The target is a GIY-YIG nuclease family protein from Bacteroidota.

Target sequence: MFFVYILFSEKFDKYYVGQTNDFTDRLKRHNDGYDGFTKPYRPWIKALVLEKQTRAEAMELERKLKNLSKQRLIAFISKYRVE

Starting nanobody, numbered sequentially along the chain: EVQLLESGGGEVQPGGSLRLSCAASGFTFSGYDMSWYRQAPGKQREWVSVINNAGKTGYAESVKGRFTISRDNAKNTLYLQMSSLRAEDTAVYYCARIDSFPGNDFDVSWGQGTLVTVKP

Modelled complex:
Amino acid sequence: MFFVYILFSEKFDKYYVGQTNDFTDRLKRHNDGYDGFTKPYRPWIKALVLEKQTRAEAMELERKLKNLSKQRLIAFISKYRVE
Amino acid sequence: EVQLLESGGGEVQPGGSLRLSCAASGFTFSGYDMSWYRQAPGKQREWVSVINNAGKTGYAESVKGRFTISRDNAKNTLYLQMSSLRAEDTAVYYCARIDSFPGNDFDVSWGQGTLVTVKP
């Protein structure tokens, strides 16, 4: 099972797109500072998590989301958000 | 072409102060998050401080309360005011532009670095 996720840094108004097979662990690692790229923008919260059946589907969605403008990414989150 | 030119490094006594500057050109400075990193001899480069395009700031725990990041968008310049310097602050300090948005293909434009040496 593959997850494409979007994190939000409220303090810095910043989004981060990633992929993982274990979202709970990945979010914890980002907030513990194990990724030097995301460390400056802690704390991170979940904005959206989407499940994909294959790695190829997850990689394609991750690529598409990484190429969106911030405005379009926010629109994507609003459209697909599950509360 | 993105250019980041650090200055203001030098030798200082423990407890002393220095102000680092980074002159930026080749991009719209006000649109980017800017950051300072440092690399001590024999160690990996580590994050020091960040300031986003709206002026929000963050600091590594080891420098909180001693270092202040700021920016002057009219002068395309990033600053790091360092106070209460300690021997462990000795490093080459790098100015960095953070390119990624919203992506995870992290792309950092680096300056050449400026050396800060805190001597006993």

None of these binders has been made or tested; all structures and binding effects are predictions.

## Variant 1: F106P

Q: Is the F106P variant a stronger binder than the starting design?

A: No, it is predicted to bind about as well, so the starting design remains the incumbent. Phe106, in the binder's CDR3 loop, rests against target Phe37, and proline does the same. A smaller nonpolar ring seems sufficient for this contact.

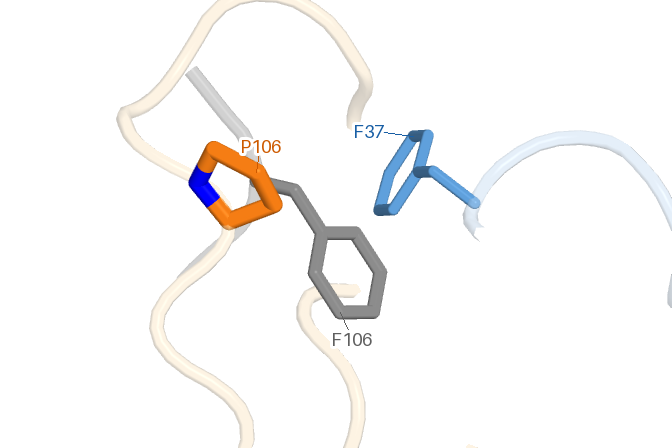
F106P beside target Phe37, with the old side chain in gray, the new one in orange and the target in blue. In every panel, a dashed line is a polar contact in that particular model; some don't hold up in repeat predictions, and the text doesn't count them.

## Variant 2: S100F

Q: What is the net effect on binding when the incumbent takes S100F?

A: No net effect is predicted, and the change is not kept. In CDR3, Ser100 hydrogen-bonds through its backbone to target Lys14 and touches target Phe37. Phenylalanine lies against target Lys14 and Tyr41 instead, while binder Asn52 loses its hydrogen bond to the backbone of target Phe12. The new packing may simply offset what is lost.

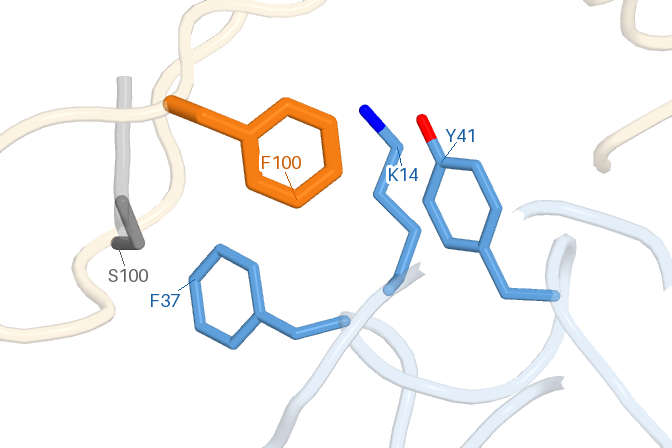
S100F with target Lys14, Phe37 and Tyr41.

## Variant 3: N52D

Q: Is binding to the target worse or better with N52D?

A: Better, by prediction, and this variant becomes the incumbent. Asn52 in CDR2 contacts target Phe12 and hydrogen-bonds to its backbone. Aspartate keeps the contact without the bond, and binder Lys56 gains a hydrogen bond to the backbone of target Lys11. That bond may explain the gain, and a negative charge may also suit this lysine-rich stretch of the target.

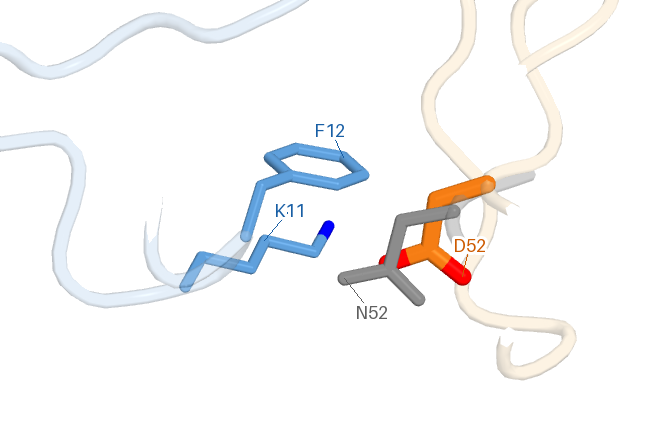
N52D with target Lys11 and Phe12.

## Variant 4: D52E

Q: How does D52E alter the way the binder recognises the target?

A: Predicted recognition worsens sharply, so Asp52 stays. The aspartate sits against target Phe12, whereas the glutamate variant cannot be placed reliably on the target. Since the charge is the same, the extra methylene group is the likely problem, perhaps because space here is tight.

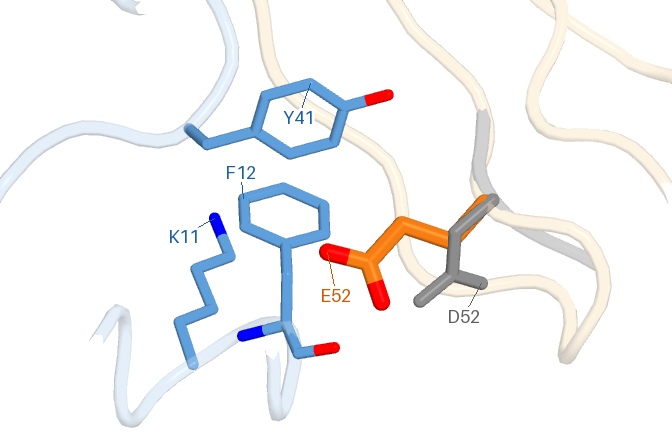
D52E laid onto the incumbent's pose, with target Lys11, Phe12 and Tyr41.

## Variant 5: K56Q

Q: Can I make the K56Q change without expecting to lose binding?

A: Yes, binding is predicted to hold steady, though with no gain the incumbent stands. Lys56 in CDR2 leans on target Phe12 and hydrogen-bonds to the backbone of target Lys11. Glutamine reproduces both interactions, which suggests that the positive charge is dispensable.

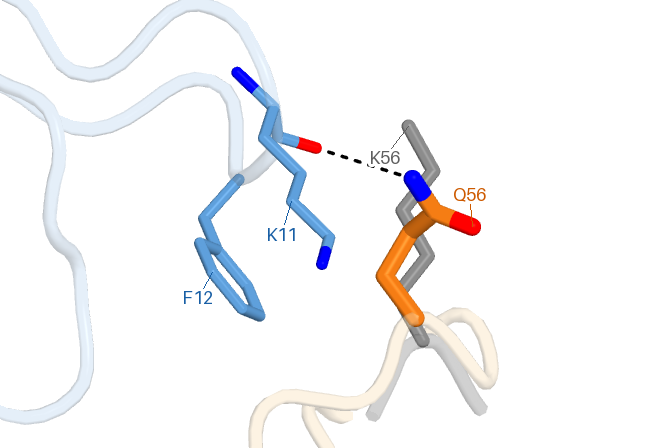
K56Q with target Lys11 and Phe12.

## Variant 6: N104S

Q: Does N104S make a stronger binder?

A: No, modelled binding is about the same, and Asn104 is retained. In the incumbent this CDR3 residue only grazes target Lys66, while serine settles against target Tyr16. Exchanging one small polar side chain for another moves the contact without any evident benefit.

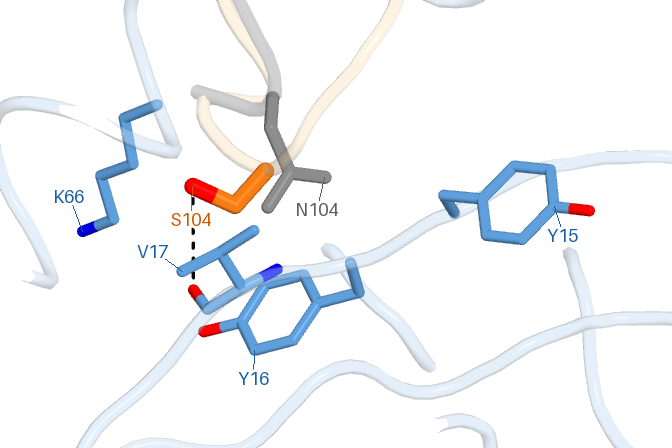
N104S with target Tyr15, Tyr16, Val17 and Lys66.

## Variant 7: D33E

Q: What is the net effect of D33E on binding?

A: A large net loss is predicted, and the change is dropped. Asp33 in CDR1 forms a salt bridge with target Lys14, and both touches and hydrogen-bonds to target Tyr41. With glutamate, no dependable bound arrangement emerges. These interactions probably need the carboxylate at the shorter reach of aspartate, so preserving the charge is not enough.

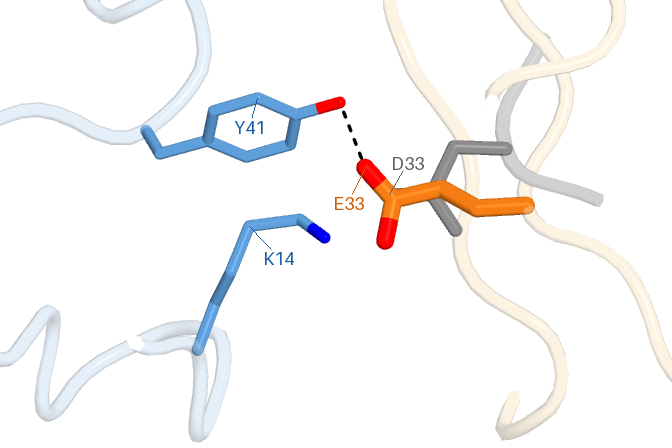
D33E with target Lys14 and Tyr41.

## Variant 8: K56M

Q: Is binding worse or better with K56M?

A: Neither; predicted binding is essentially unchanged, and Lys56 stays. Methionine gives up the hydrogen bond to the backbone of target Lys11 but lies against both that residue and target Phe12. Lysine, glutamine and methionine all serve here, so a long side chain covering the target may matter more than the bond, which makes that bond a less convincing explanation for the N52D gain.

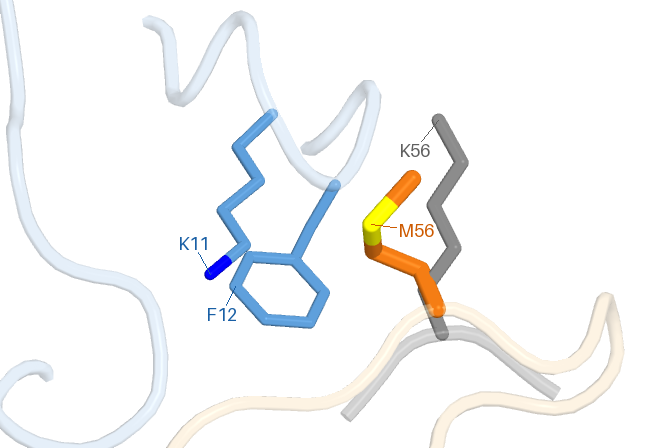
K56M with target Lys11 and Phe12.

## Variant 9: S100D

Q: How does S100D affect recognition of the target?

A: Recognition is predicted to worsen, so Ser100 remains. In the current incumbent the serine has no persistent contact with the target, and aspartate finds none either. The contacts do not explain this loss, although another negative charge might disturb the shape of an already acidic CDR3.

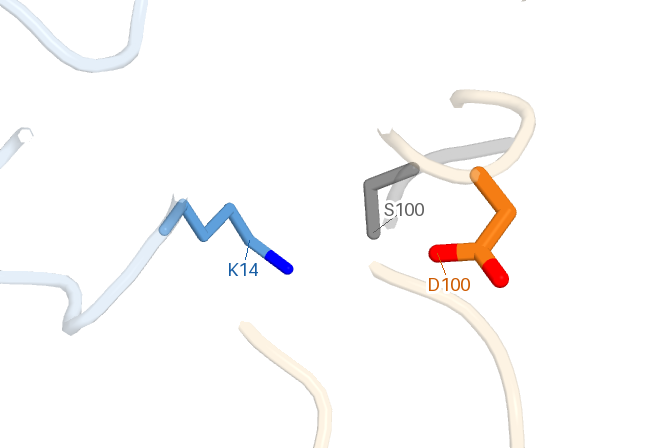
S100D with target Lys14.

## Variant 10: I98E

Q: Can I order I98E without worrying about losing binding?

A: No, binding is expected to drop steeply, and the incumbent keeps Ile98. This CDR3 residue presses against target Tyr41, while the glutamate variant yields no trustworthy model of the complex. A plausible reason is that a nonpolar contact gives way to a charge that is costly to remove from water.

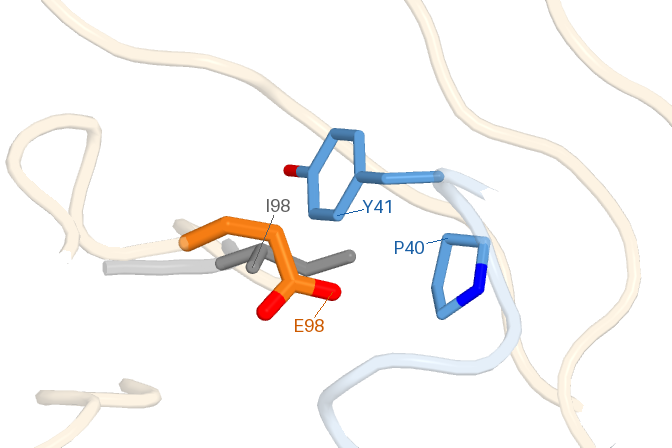
I98E with target Pro40 and Tyr41.

## Variant 11: F101P

Q: Is the F101P variant a stronger binder?

A: No, it binds about as well in the prediction and is not carried forward. Phe101 in CDR3 merely brushes target Tyr15, and proline makes no lasting contact. The aromatic ring apparently contributes little in this incumbent, so removing it costs little.

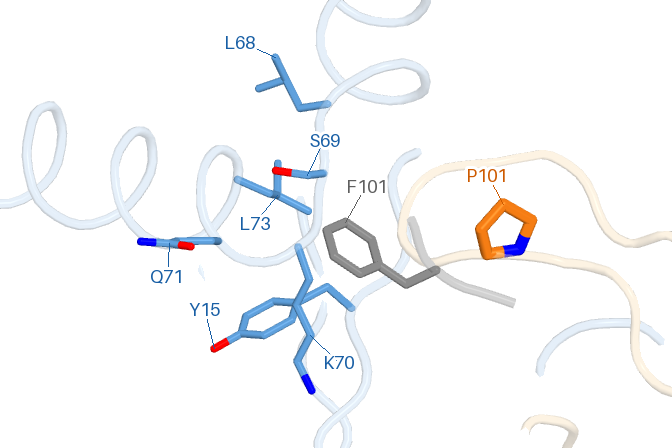
F101P with target Tyr15, Leu68, Ser69, Lys70, Gln71 and Leu73.

## Variant 12: G58N

Q: What is the net effect on binding when the incumbent takes G58N?

A: A net gain is predicted, making N52D/G58N the incumbent. Gly58 in CDR2 scarcely reaches target Lys11 and Phe12. Asparagine fits against target Phe12 and hydrogen-bonds to the backbone of target Pro40 and Arg42. An amide can both donate and accept hydrogen bonds, which probably suits the exposed backbone of this target loop.

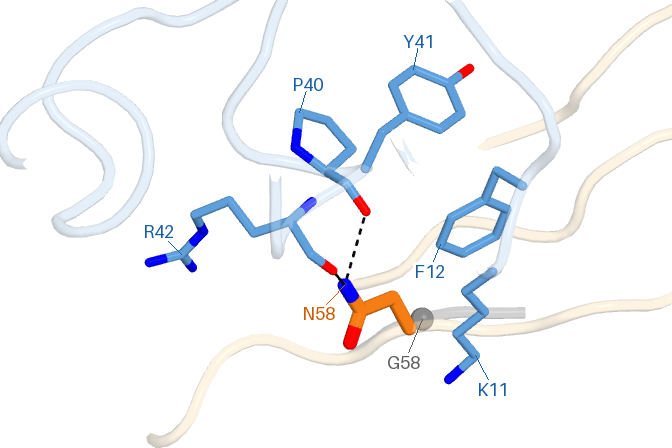
G58N with target Lys11, Phe12, Pro40, Tyr41 and Arg42.

## Variant 13: N58Y

Q: Is binding to the target worse or better with N58Y?

A: Far worse, according to the prediction, so Asn58 stays. Asparagine links target Phe12 with the backbone of target Pro40 and Arg42, but the tyrosine variant has no credible docked position. Its ring is probably too bulky for the space and unable to mimic the amide's hydrogen bonds.

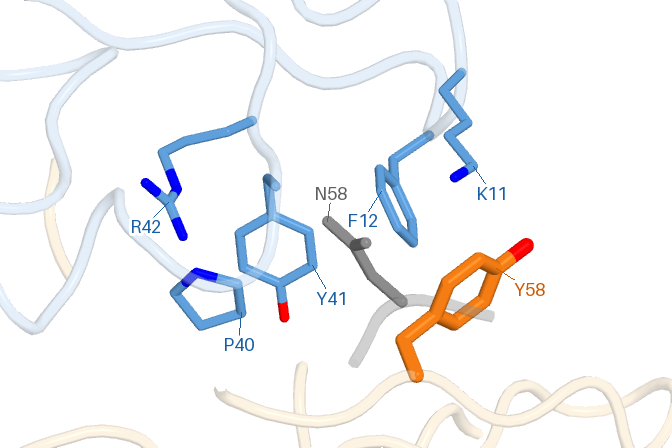
N58Y with target Lys11, Phe12, Pro40, Tyr41 and Arg42.

## Variant 14: N58A

Q: How does N58A alter the way the binder recognises the target?

A: Modelled recognition worsens, and the change is set aside. Alanine still touches target Phe12 but loses the hydrogen bonds to the backbone of target Pro40 and Arg42. Because the packing survives, this comparison points to those bonds as the source of asparagine's advantage.

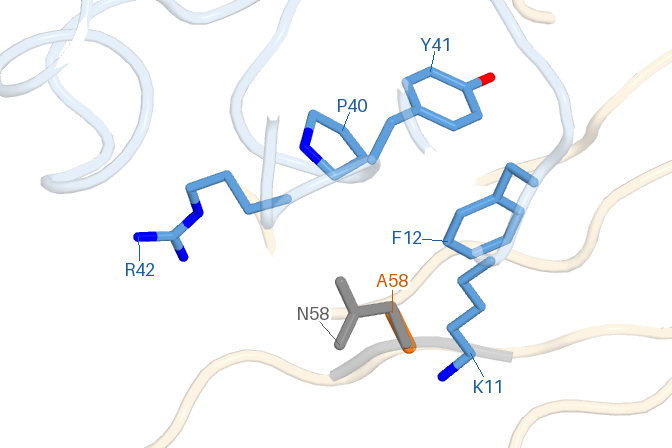
N58A with target Lys11, Phe12, Pro40, Tyr41 and Arg42.

## Variant 15: N104G

Q: Can I make the N104G change without expecting to lose binding?

A: Yes, binding is predicted to improve, and N52D/G58N/N104G becomes the incumbent. Before the change, binder Asn104 rests on target Tyr16. Glycine instead forms a backbone-to-backbone hydrogen bond with target Tyr15, and binder Gly103 gains another with target Val17. Binder Asp105 also comes to lie against target Phe37. Removing the side chain seems to let CDR3 pair with the target strand, which serine did not do in an earlier incumbent.

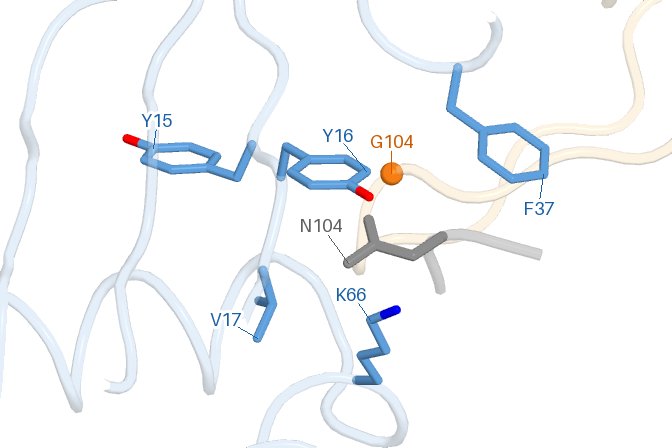
N104G with target Tyr15, Tyr16, Val17, Phe37 and Lys66.

## Variant 16: G103F

Q: Does G103F make a stronger binder?

A: No, it is predicted to be weaker, so Gly103 is retained. The glycine's backbone hydrogen bond to target Val17 disappears, and phenylalanine only skims target Lys66. Binder Gly104 also loses its bond to target Tyr15, and binder Asp105 leaves target Phe37. A bulky side chain here likely keeps the loop from lying along the strand.

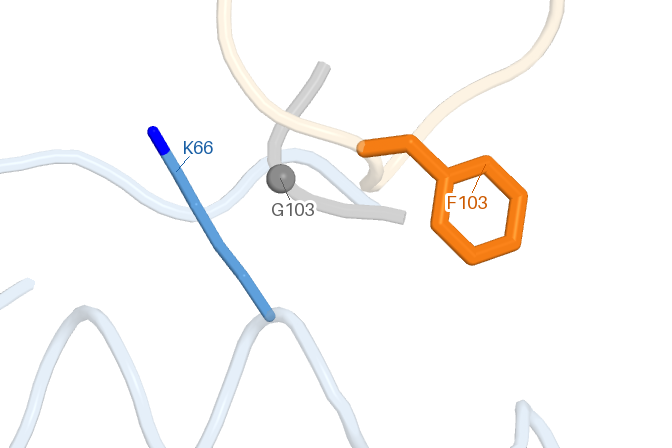
G103F with target Lys66, the incumbent laid onto the variant's pose.

## Variant 17: N58D

Q: What is the net effect of N58D on binding?

A: The prediction is a large net loss, and Asn58 stays. Aspartate keeps the contact with target Phe12 but loses the bonds to the backbone of target Pro40 and Arg42. Though shaped like asparagine, its side chain cannot donate hydrogen bonds and may repel backbone carbonyls.

CDR3 contacts shift too: binder Gly104 loses its bond to target Tyr15, and binder Asp105 trades packing against target Phe37 for packing against target Lys66. Binder Ile98 gains contact with target Tyr41, evidently too little to compensate.

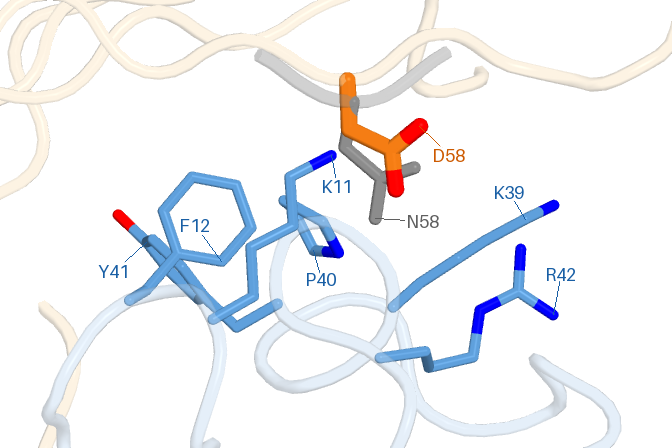
N58D with target Lys11, Phe12, Lys39, Pro40, Tyr41 and Arg42.

## Variant 18: G104E

Q: Is binding worse or better with G104E?

A: Computed binding is much worse, so Gly104 remains. Glutamate loses the backbone bond to target Tyr15 and finds no stable partner. Binder Gly103 lets go of target Val17, and binder Asp105 loses both its contact with target Phe37 and its salt bridge to target Lys66, although binder Ser100 now touches that Phe37. A long, charged side chain appears incompatible with the close backbone pairing.

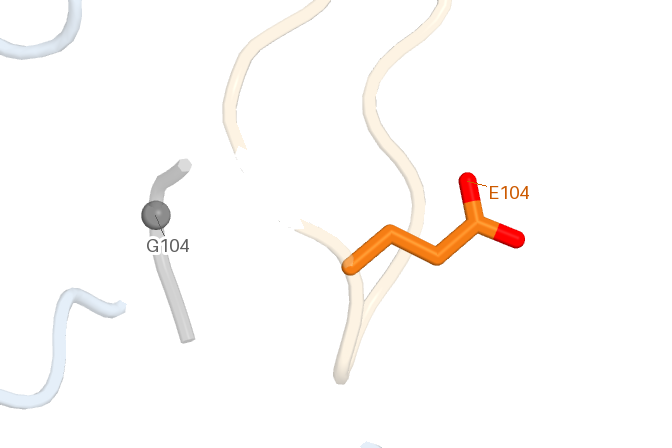
G104E with the incumbent laid onto the variant's pose and no target residue near enough to draw.

## What this target wants

The best design is N52D/G58N/N104G, which is predicted to bind far better than the start and has a confidently modelled interface.

Final sequence: EVQLLESGGGEVQPGGSLRLSCAASGFTFSGYDMSWYRQAPGKQREWVSVIDNAGKTNYAESVKGRFTISRDNAKNTLYLQMSSLRAEDTAVYYCARIDSFPGGDFDVSWGQGTLVTVKP

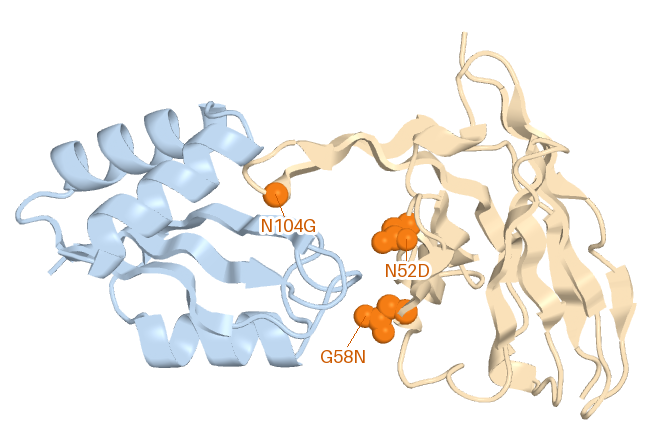
The whole final complex, with the target in pale blue, the binder in pale orange and the side chains changed by N52D/G58N/N104G as orange spheres.

The predictions favor short polar side chains around target Phe12, Lys14 and the loop from Pro40 to Arg42. Binder Asp33 pairs with target Lys14 and Tyr41, binder Asp52 sits against target Phe12, and binder Asn58 offers a neutral amide to the loop's backbone. Binder Trp47 and Val50 add nonpolar packing, and binder Thr57 bonds through its backbone to target Lys11, though none of these is varied here.

In CDR3, the predictions favor glycines at 103 and 104, whose backbones pair with target Val17 and Tyr15, while binder Asp105 reaches target Phe37 and Lys66. There is more latitude elsewhere, at least in the incumbents where it is explored: binder position 56 accepts glutamine or methionine, 100 accepts phenylalanine, and 101 and 106 each accept proline.

The predictions argue against lengthening the binder's aspartates at 33 and 52, placing the acidic residues tried at 58, 98, 100 or 104, stripping the amide from 58, or adding an aromatic ring at 58 or 103.